# Side-chain substitutions in a minibinder against ADP-ribosylation/crystallin J1

The target is ADP-ribosylation/crystallin J1 from Cytophagales.

Target sequence: MKLYRPVGLKELELILAANAKAYPPRLQWQPIFYPVLNFEYARQIATRWNLDDELSGYAGFVTAFDINDAYIAQFEVQNVGAHLHNELWIPAESLAEFNTHIHGYIQVLAAYYGEKYTGKIQQTSVMAGFNAFEQLNYIAQLPKNDQAIVDVIKTDAVAIQVNFAYWQQTKQHPKTLACLQNVWQAMFPERALGVHQK

Starting minibinder sequence: MEELIERLKELFKKRKVSEELLEKAIDAVYSLREGEDPEKVREAYEELFDRAGSQEIMDVFKGLVVEAKREREERER

Predicted structure:
């Protein structure tokens, strides 16, 4: 069964830091983990709530994953509002087990960036403190060889994964983006860089 | 429920969301717990979705809905 979850910037950073294998644990006032049943519902949340929300980092992302059918069958569909507002309510204490039933990688299908989005990523090393523009310029100024790109991917993979779609939208440094994508593909053949939406 | 209600109040205040909408959301949760008008929760969700949407607010609101349902079910058993 394929499910979707809209996330803000911090949740996406944590997902990517877990090699796209797991959603992060819930906080004490978050007793429910609620994946949704369709892309459009996730897109509504990611665009209508997250883009102007400081706590979401002024960005919204639609994630998707495949989960074991027999495991997921125990949870009833909740319709919480309009007809397409269908979701599952997973108890927070069950999320660790839930993650073990996810097949493959959590995918980022769409990325949306609000006007106040800076692109600063907490999990960074050589690009620490840089906004999205400064990050792209840093990568564009690296020595013109694949090893320099491999090295920045190894240190700052989370920032690169979060911001690649943003950089594509700016249309700056297209050769740098092409090189980055090619090196990434060689390093991670099963995990595309950027978003998968056609 | 009281801890989540206080959290919801804090979130509404921090984000400068209408007190009228906060009261509607809390009333809907209490109505659900008492078995009165379950459609109030749907109405509150749709207004929150359109007027005060955030994943943090909705996490707390959905937690309150779950707690209200559990308390109602325990009373009816």
């Amino acid at each position: 069964m394929k499910l979707y979850r809209p996330v803000g910037l911090k949740e996406l950073e944590l997902i990517l830091a877990a090699n796209a294998k797991a959603y992060p644990p819930r906080l004490q006032w978050q007793p429910i983990f609620y994946p949704v049943l369709n892309f459009e519902y996730a897109r509504q949340i990611a665009t209508r709530w997250n883009l102007d929300d400081e706590l979401s980092g002024y960005a919204g992302f639609v994630t998707a994953f495949d989960i074991n059918d027999a495991y997921i069958a125990q949870f009833e569909v909740q319709n919480v509002g309009a007809h397409l507002h269908n979701e599952l309510w997973i108890p927070a204490e069950s999320l660790a087990e839930f993650n073990t039933h996810i097949h493959g990688y959590i995918q980022v299908l769409a990325a949306y960036y609000g006007e106040k989005y800076t692109g600063k990523i907490q999990q960074t090393s050589v690009m620490a403190g840089f906004n999205a523009f400064e990050q792209l310029n840093y990568i564009a100024q690296l020595p013109k060889n694949d090893q320099a790109i491999v090295d920045v991917i190894k240190t700052d993979a989370v920032a690169i994964q979060v911001n690649f779609a943003y950089w594509q939208q700016t249309k700056q440094h297209p050769k740098t983006l092409a090189c980055l994508q090619n090196v990434w593909q060689a390093m991670f053949p099963e995990r595309a860089l950027g978003v998968h939406q056609k | 429920m009281e801890e989540l209600i206080e959290r919801l109040k804090e979130l509404f205040k921090k984000r400068k969301v209408s007190e009228e909408l906060l009261e509607k959301a809390i009333d809907a949760v209490y109505s659900l717990r008492e078995g009165e008008d379950p459609e109030k929760v749907r109405e509150a969700y749709e207004e929150l979705f359109d007027r005060a949407g955030s994943q943090e607010i909705m996490d707390v609101f959905k937690g309150l809905v779950v707690e209200a349902k559990r308390e109602r079910e325990e009373r009816e058993r």

All structures and effects on binding described here come from computational prediction, not from laboratory measurement.

## p.Glu3Ile + p.Glu56Tyr

The first candidate, p.Glu3Ile + p.Glu56Tyr, is predicted to be tolerated, with no clear gain over the starting design. Binder position 3 makes no persistent contact with either side chain. In helix 4, Glu56 only grazes the target's Leu55, whereas tyrosine lies against target Trp29 and Leu55 and hydrogen-bonds to the Leu55 backbone. Among other shifts, binder Asp59 loses its salt bridge to target Arg26, so gains and losses may cancel. The starting design remains the current lead.

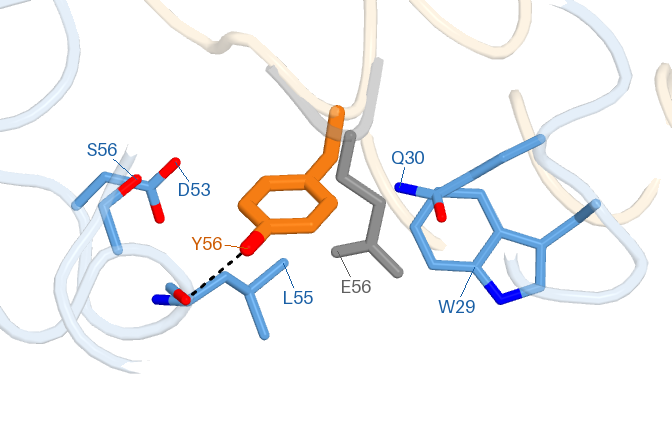
The p.Glu56Tyr site near target Trp29 and Leu55, with the old side chain in gray, the new one in orange and target residues in blue. Each close-up shows one of several predicted models, with close polar atoms joined by dashes; a bond that most other predictions lack is treated as absent in the text.

## p.Tyr45His

The substitution p.Tyr45His, in binder helix 3, is predicted to be advantageous. Tyrosine hydrogen-bonds to target Tyr41 and rests against Val80 and Gly81 in a target loop. Histidine keeps the Val80 contact and hydrogen-bonds to that residue's backbone instead, while binder Phe49 trades target Gln44 for Tyr41. The smaller polar ring plausibly fits this loop better, even though binder Gln55 loses its hold on target Ile45 and Asn50. This candidate becomes the current lead.

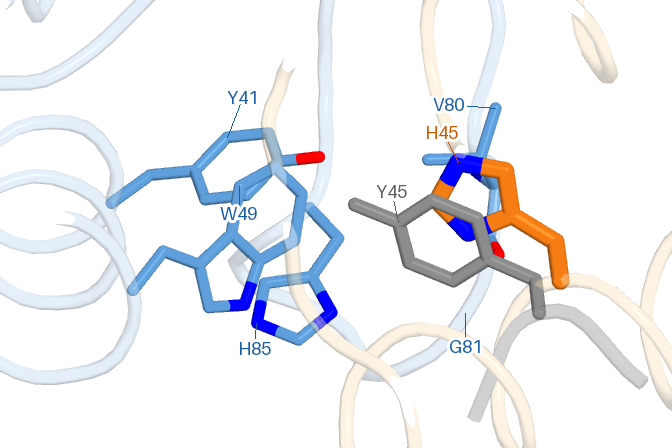
The p.Tyr45His substitution with target Tyr41, Val80 and Gly81.

## p.Phe49Asp + p.Gly53Met

Together, p.Phe49Asp + p.Gly53Met are predicted to be severely damaging. In the current lead, binder Phe49 nestles among target Tyr41, Ile45, Trp49 and His85, and Gly53, in the loop after helix 3, just brushes Trp49. The candidate cannot be placed on the target reliably, so there are no new contacts to read. A carboxylate in that largely aromatic site should be costly, but replacing a flexible loop glycine could also contribute. Neither substitution is kept.

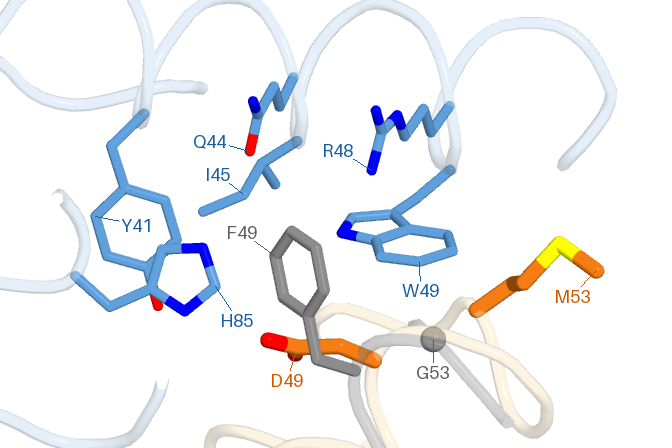
The p.Phe49Asp + p.Gly53Met sites with target Tyr41, Ile45, Trp49 and His85.

## p.Gly53Val + p.Gln55Arg

The predicted effect of p.Gly53Val + p.Gln55Arg is strongly negative. Binder Val53 finds no lasting partner on the target. In helix 4, Arg55 retains glutamine's hydrogen bond to the target Pro6 backbone and its contact with Trp49, and adds a hydrogen bond to Tyr34, but it brings a positive charge close to target Arg5. Binder Phe49 also loses its backbone hydrogen bond to Trp49. Charge repulsion, a loop strained by the branched valine, or both could be responsible, and the pair is discarded.

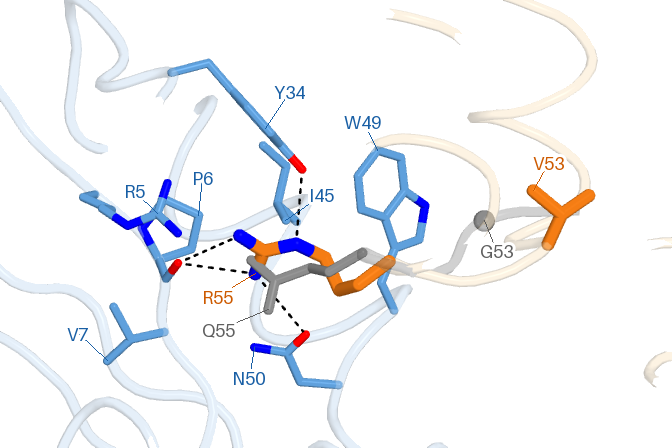
The p.Gly53Val + p.Gln55Arg sites with target Arg5, Pro6, Tyr34 and Trp49.

## p.Phe49Leu

On its own, p.Phe49Leu is predicted to diminish binding sharply. Leucine preserves the backbone hydrogen bond to target Trp49 and still touches Trp49 and His85, but no longer reaches Tyr41 or Ile45. Binder Arg42 loses its hydrogen bond to the target Gly81 backbone, and binder Lys62 comes off target Trp89. Hydrophobicity alone seems insufficient here: the site probably needs the reach and flat face of the ring. Phe49 stays.

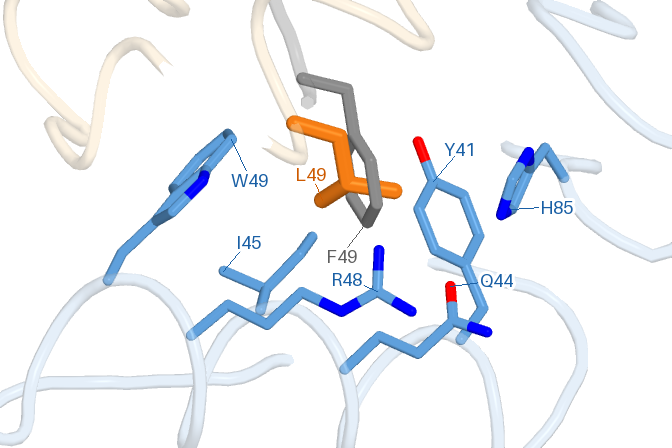
The p.Phe49Leu substitution with target Tyr41, Ile45, Trp49 and His85.

## p.Gln55Phe

The candidate carrying p.Gln55Phe is predicted to boost binding. Glutamine offers a hydrogen bond to the target Pro6 backbone and a contact with Trp49. Phenylalanine gives up the hydrogen bond but fits against target Pro6, Val7, Ile45, Trp49 and Asn50. These surroundings are mostly nonpolar, so burying a ring is probably worth more than the lost polar interaction, and it avoids the charge that arginine brought near target Arg5. The current lead now carries His45 and Phe55.

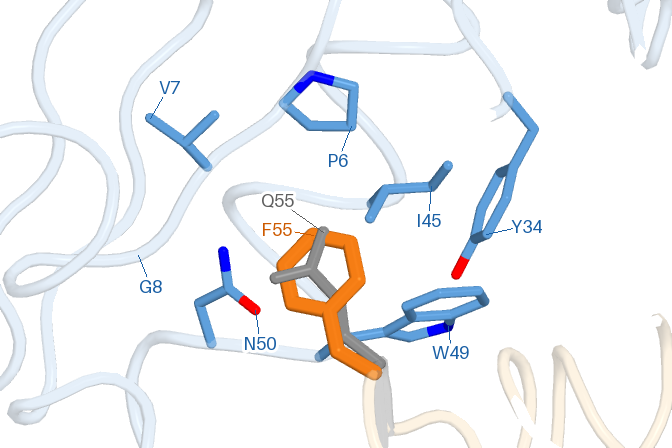
The p.Gln55Phe substitution with target Pro6, Val7, Ile45, Trp49 and Asn50.

## p.Glu46Ser

In helix 3, p.Glu46Ser is predicted to be neutral. The binder's glutamate leans on target Gly81, whereas the shorter serine only skims Val80 and Gly81. Binder Phe49 and Phe55 lose touch with target His85 and Asn50, respectively, at no evident cost. The glutamate's contact appears to be peripheral, but serine offers no advantage, so Glu46 is retained.

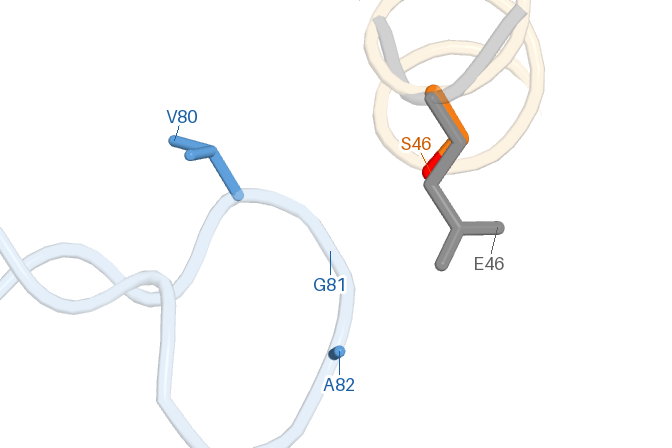
The p.Glu46Ser substitution with target Val80, Gly81 and Ala82.

## p.Glu3Asn

With p.Glu3Asn, predicted binding is essentially unchanged. In the current lead, Glu3 of binder helix 1 rests against target Trp29, and asparagine does the same. The contact does not seem to depend on a negative charge, and the substitution is not carried forward.

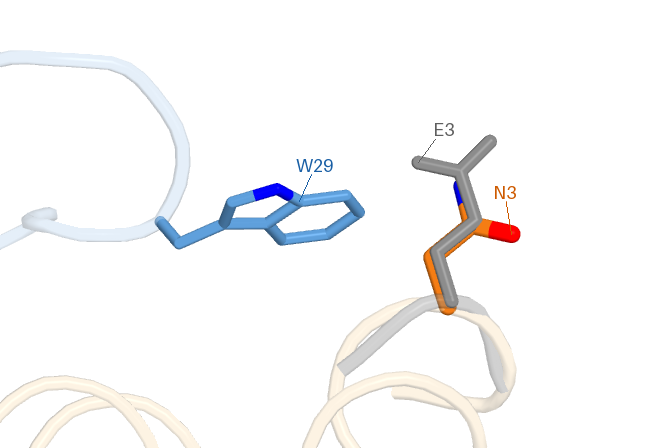
The p.Glu3Asn substitution beside target Trp29.

## p.Arg7Leu

One turn along helix 1, p.Arg7Leu is predicted to destabilize the complex. Arginine and leucine both lie against target Trp29. Elsewhere, binder Asp59 stops packing against target Tyr34, while binder Asp50 gains a salt bridge to target Arg48. The contacts do not clearly explain the decline, although leucine cannot make the cation–π interaction that arginine might form with a tryptophan ring. Arg7 is kept.

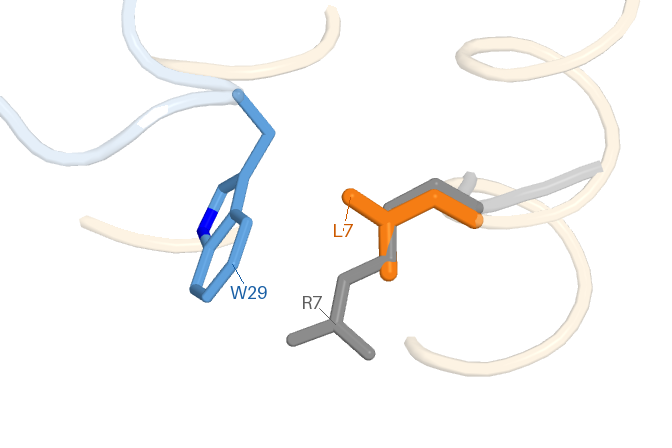
The p.Arg7Leu substitution beside target Trp29.

## p.Asp50Glu

The conservative substitution p.Asp50Glu is predicted to be tolerated, without benefit. Aspartate in binder helix 3 hardly reaches target Arg48, and the extra methylene lets glutamate form a salt bridge with it. Such pairs often earn little when exposed, because both charges are already well solvated, and that may apply here. The current lead is unchanged.

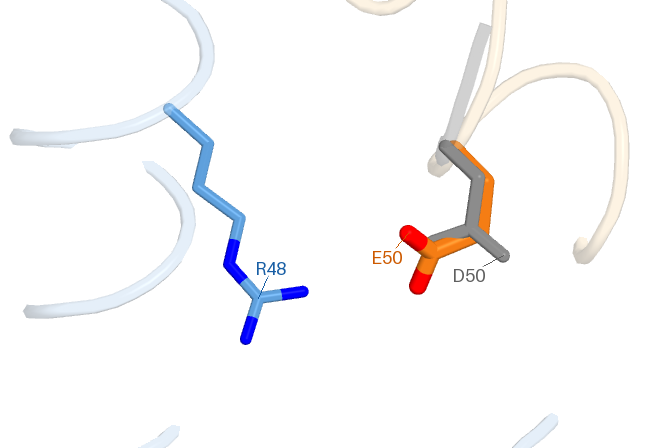
The p.Asp50Glu substitution beside target Arg48.

## p.Arg7Gln

For p.Arg7Gln, the predicted effect is negative. Glutamine maintains the contact with target Trp29, and binder Asp59 again loses its packing against target Tyr34. Since a polar and a nonpolar replacement both fall short, arginine's charge or length probably matters more than simply touching the ring. The binder keeps Arg7.

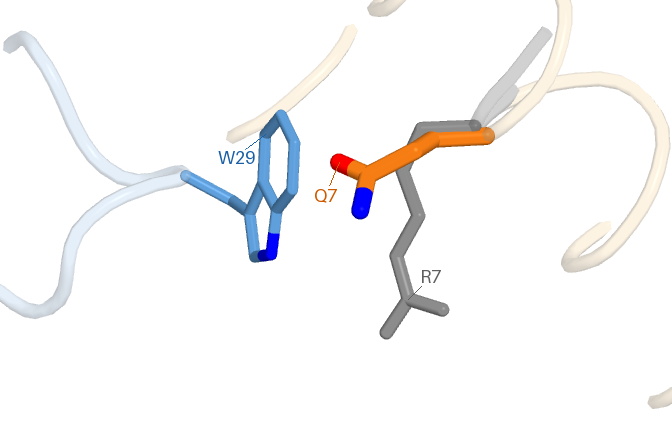
The p.Arg7Gln substitution beside target Trp29.

## p.Glu3Asp

Shortening the acid with p.Glu3Asp is predicted to make no appreciable difference. Aspartate still meets target Trp29, and the loss of a hydrogen bond between binder Arg42 and the target Asn79 backbone carries no apparent penalty. Binder position 3 looks permissive, and it remains glutamate.

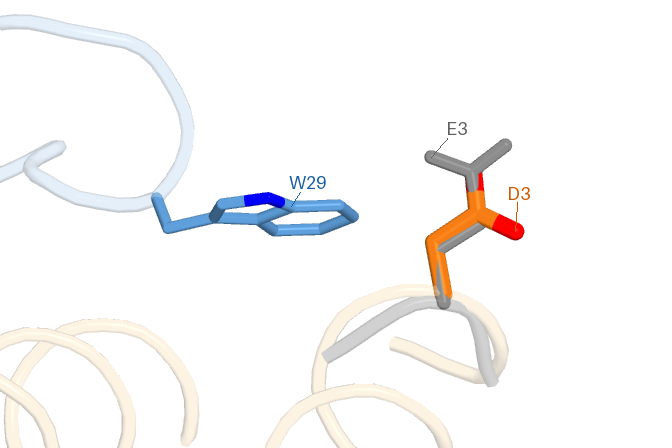
The p.Glu3Asp substitution beside target Trp29.

## p.Leu4Phe + p.Lys69Arg

The combination p.Leu4Phe + p.Lys69Arg is predicted to stabilize the complex. In binder helix 1, Leu4 touches target Trp29, while phenylalanine covers both Trp29 and Pro31, the sort of ring-rich surface that suits an aromatic side chain. In helix 4, Lys69 only brushes target Gln78 and Trp89, whereas arginine hydrogen-bonds to Gln78. Either could supply the gain, and neither is tested alone. Both join His45 and Phe55 in the current lead.

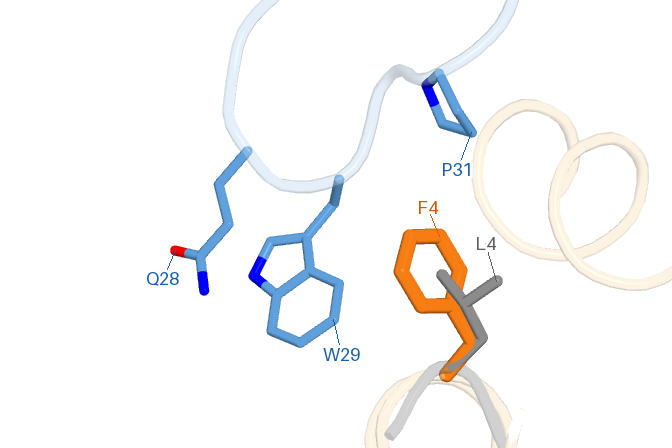
The p.Leu4Phe substitution with target Gln28, Trp29 and Pro31.

## p.Arg7Glu + p.Lys62Met

The pair p.Arg7Glu + p.Lys62Met is predicted to be highly damaging. Binder Glu7 stays against target Trp29, now with the charge reversed. In helix 4, Lys62 lies along target Tyr34 and Trp89 and forms a salt bridge with Glu87, whereas methionine keeps only the Trp89 contact. New contacts elsewhere do not compensate. Losing the salt bridge is a plausible cause, but replacing Arg7 is already unfavorable in the predictions, so the blame cannot be apportioned. Both are set aside.

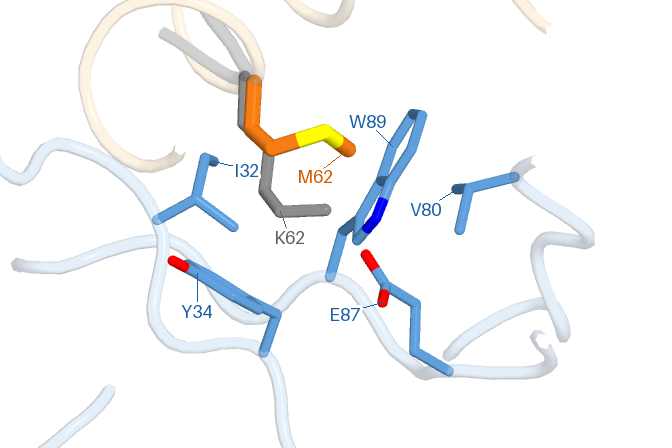
The p.Lys62Met substitution with target Tyr34, Glu87 and Trp89.

## p.Lys62Arg

The substitution p.Lys62Arg is predicted to leave binding about where it is. Arginine reproduces lysine's salt bridge with target Glu87 and its packing against Tyr34 and Trp89, and also reaches Ile32. Binder Glu46 picks up a hydrogen bond to the target Ala82 backbone. Either long, positive side chain seems to serve, with the extra contacts adding little, and Lys62 remains.

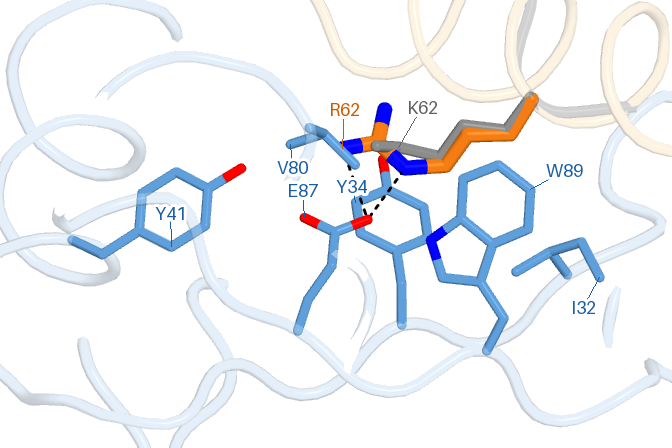
The p.Lys62Arg substitution with target Ile32, Tyr34, Glu87 and Trp89.

## p.Ser54Asp

In the binder loop before helix 4, p.Ser54Asp is predicted to diminish binding. Serine has only a glancing contact with target Trp49, while aspartate puts a negative charge near target Asp53. The salt bridge from binder Arg15 to that same Asp53 disappears, and binder Phe55 slips off target Pro6 and Val7. Repulsion probably unsettles the loop and the ring that follows it. Ser54 is retained.

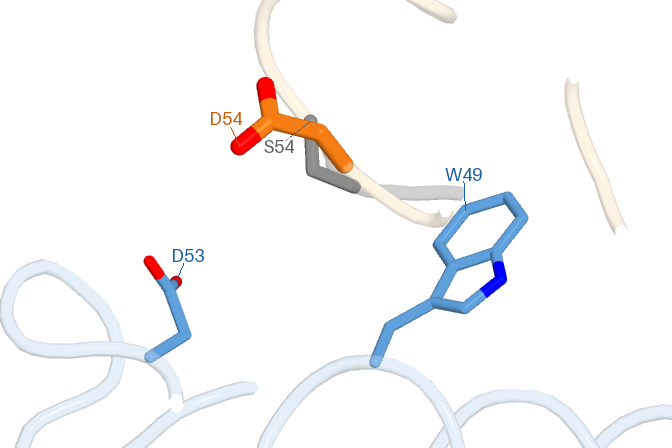
The p.Ser54Asp substitution with target Trp49 and Asp53.

## The resulting design

The best design overall carries p.Leu4Phe + p.Tyr45His + p.Gln55Phe + p.Lys69Arg. It is predicted to be strongly advantageous relative to the starting design, and its interface is modelled with confidence.

Final sequence: MEEFIERLKELFKKRKVSEELLEKAIDAVYSLREGEDPEKVREAHEELFDRAGSFEIMDVFKGLVVEARREREERER

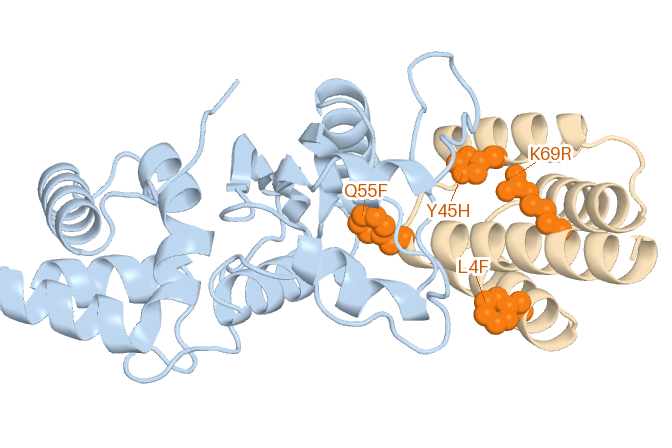
The final complex, with the target in pale blue, the binder in pale orange and the side chains that differ from the start as orange spheres.

## What the predictions favor against this target

The predictions favor aromatic packing around target Trp49, supplied by phenylalanines at binder positions 49 and 55. Leucine is a poor substitute at 49, and the ring at 55 outperforms glutamine. At binder position 45, histidine hydrogen-bonded to the target Val80 backbone is preferred to tyrosine.

Around this center, the models favor arginine at binder position 7 against target Trp29, and accept lysine or arginine at 62, between target Tyr34 and Trp89 and paired with Glu87. Phe4 and Arg69 are favored as a pair. The final model also retains binder Arg15 paired with target Asp53, Asp59 with target Arg26, Arg42 hydrogen-bonded to target Asn79, and the nonpolar contacts of binder Met58, Val65 and Val66, though none of these is varied. Binder positions 3, 46, 50 and 56 accept the substitutions tried without predicted gain.

The predictions argue against replacing Phe49 with a smaller residue, giving up Arg7, or placing an acid at binder position 54 near target Asp53. They also suggest caution with a positive charge at 55, an uncharged residue at 62 and any replacement of binder Gly53, although these appear only in paired substitutions.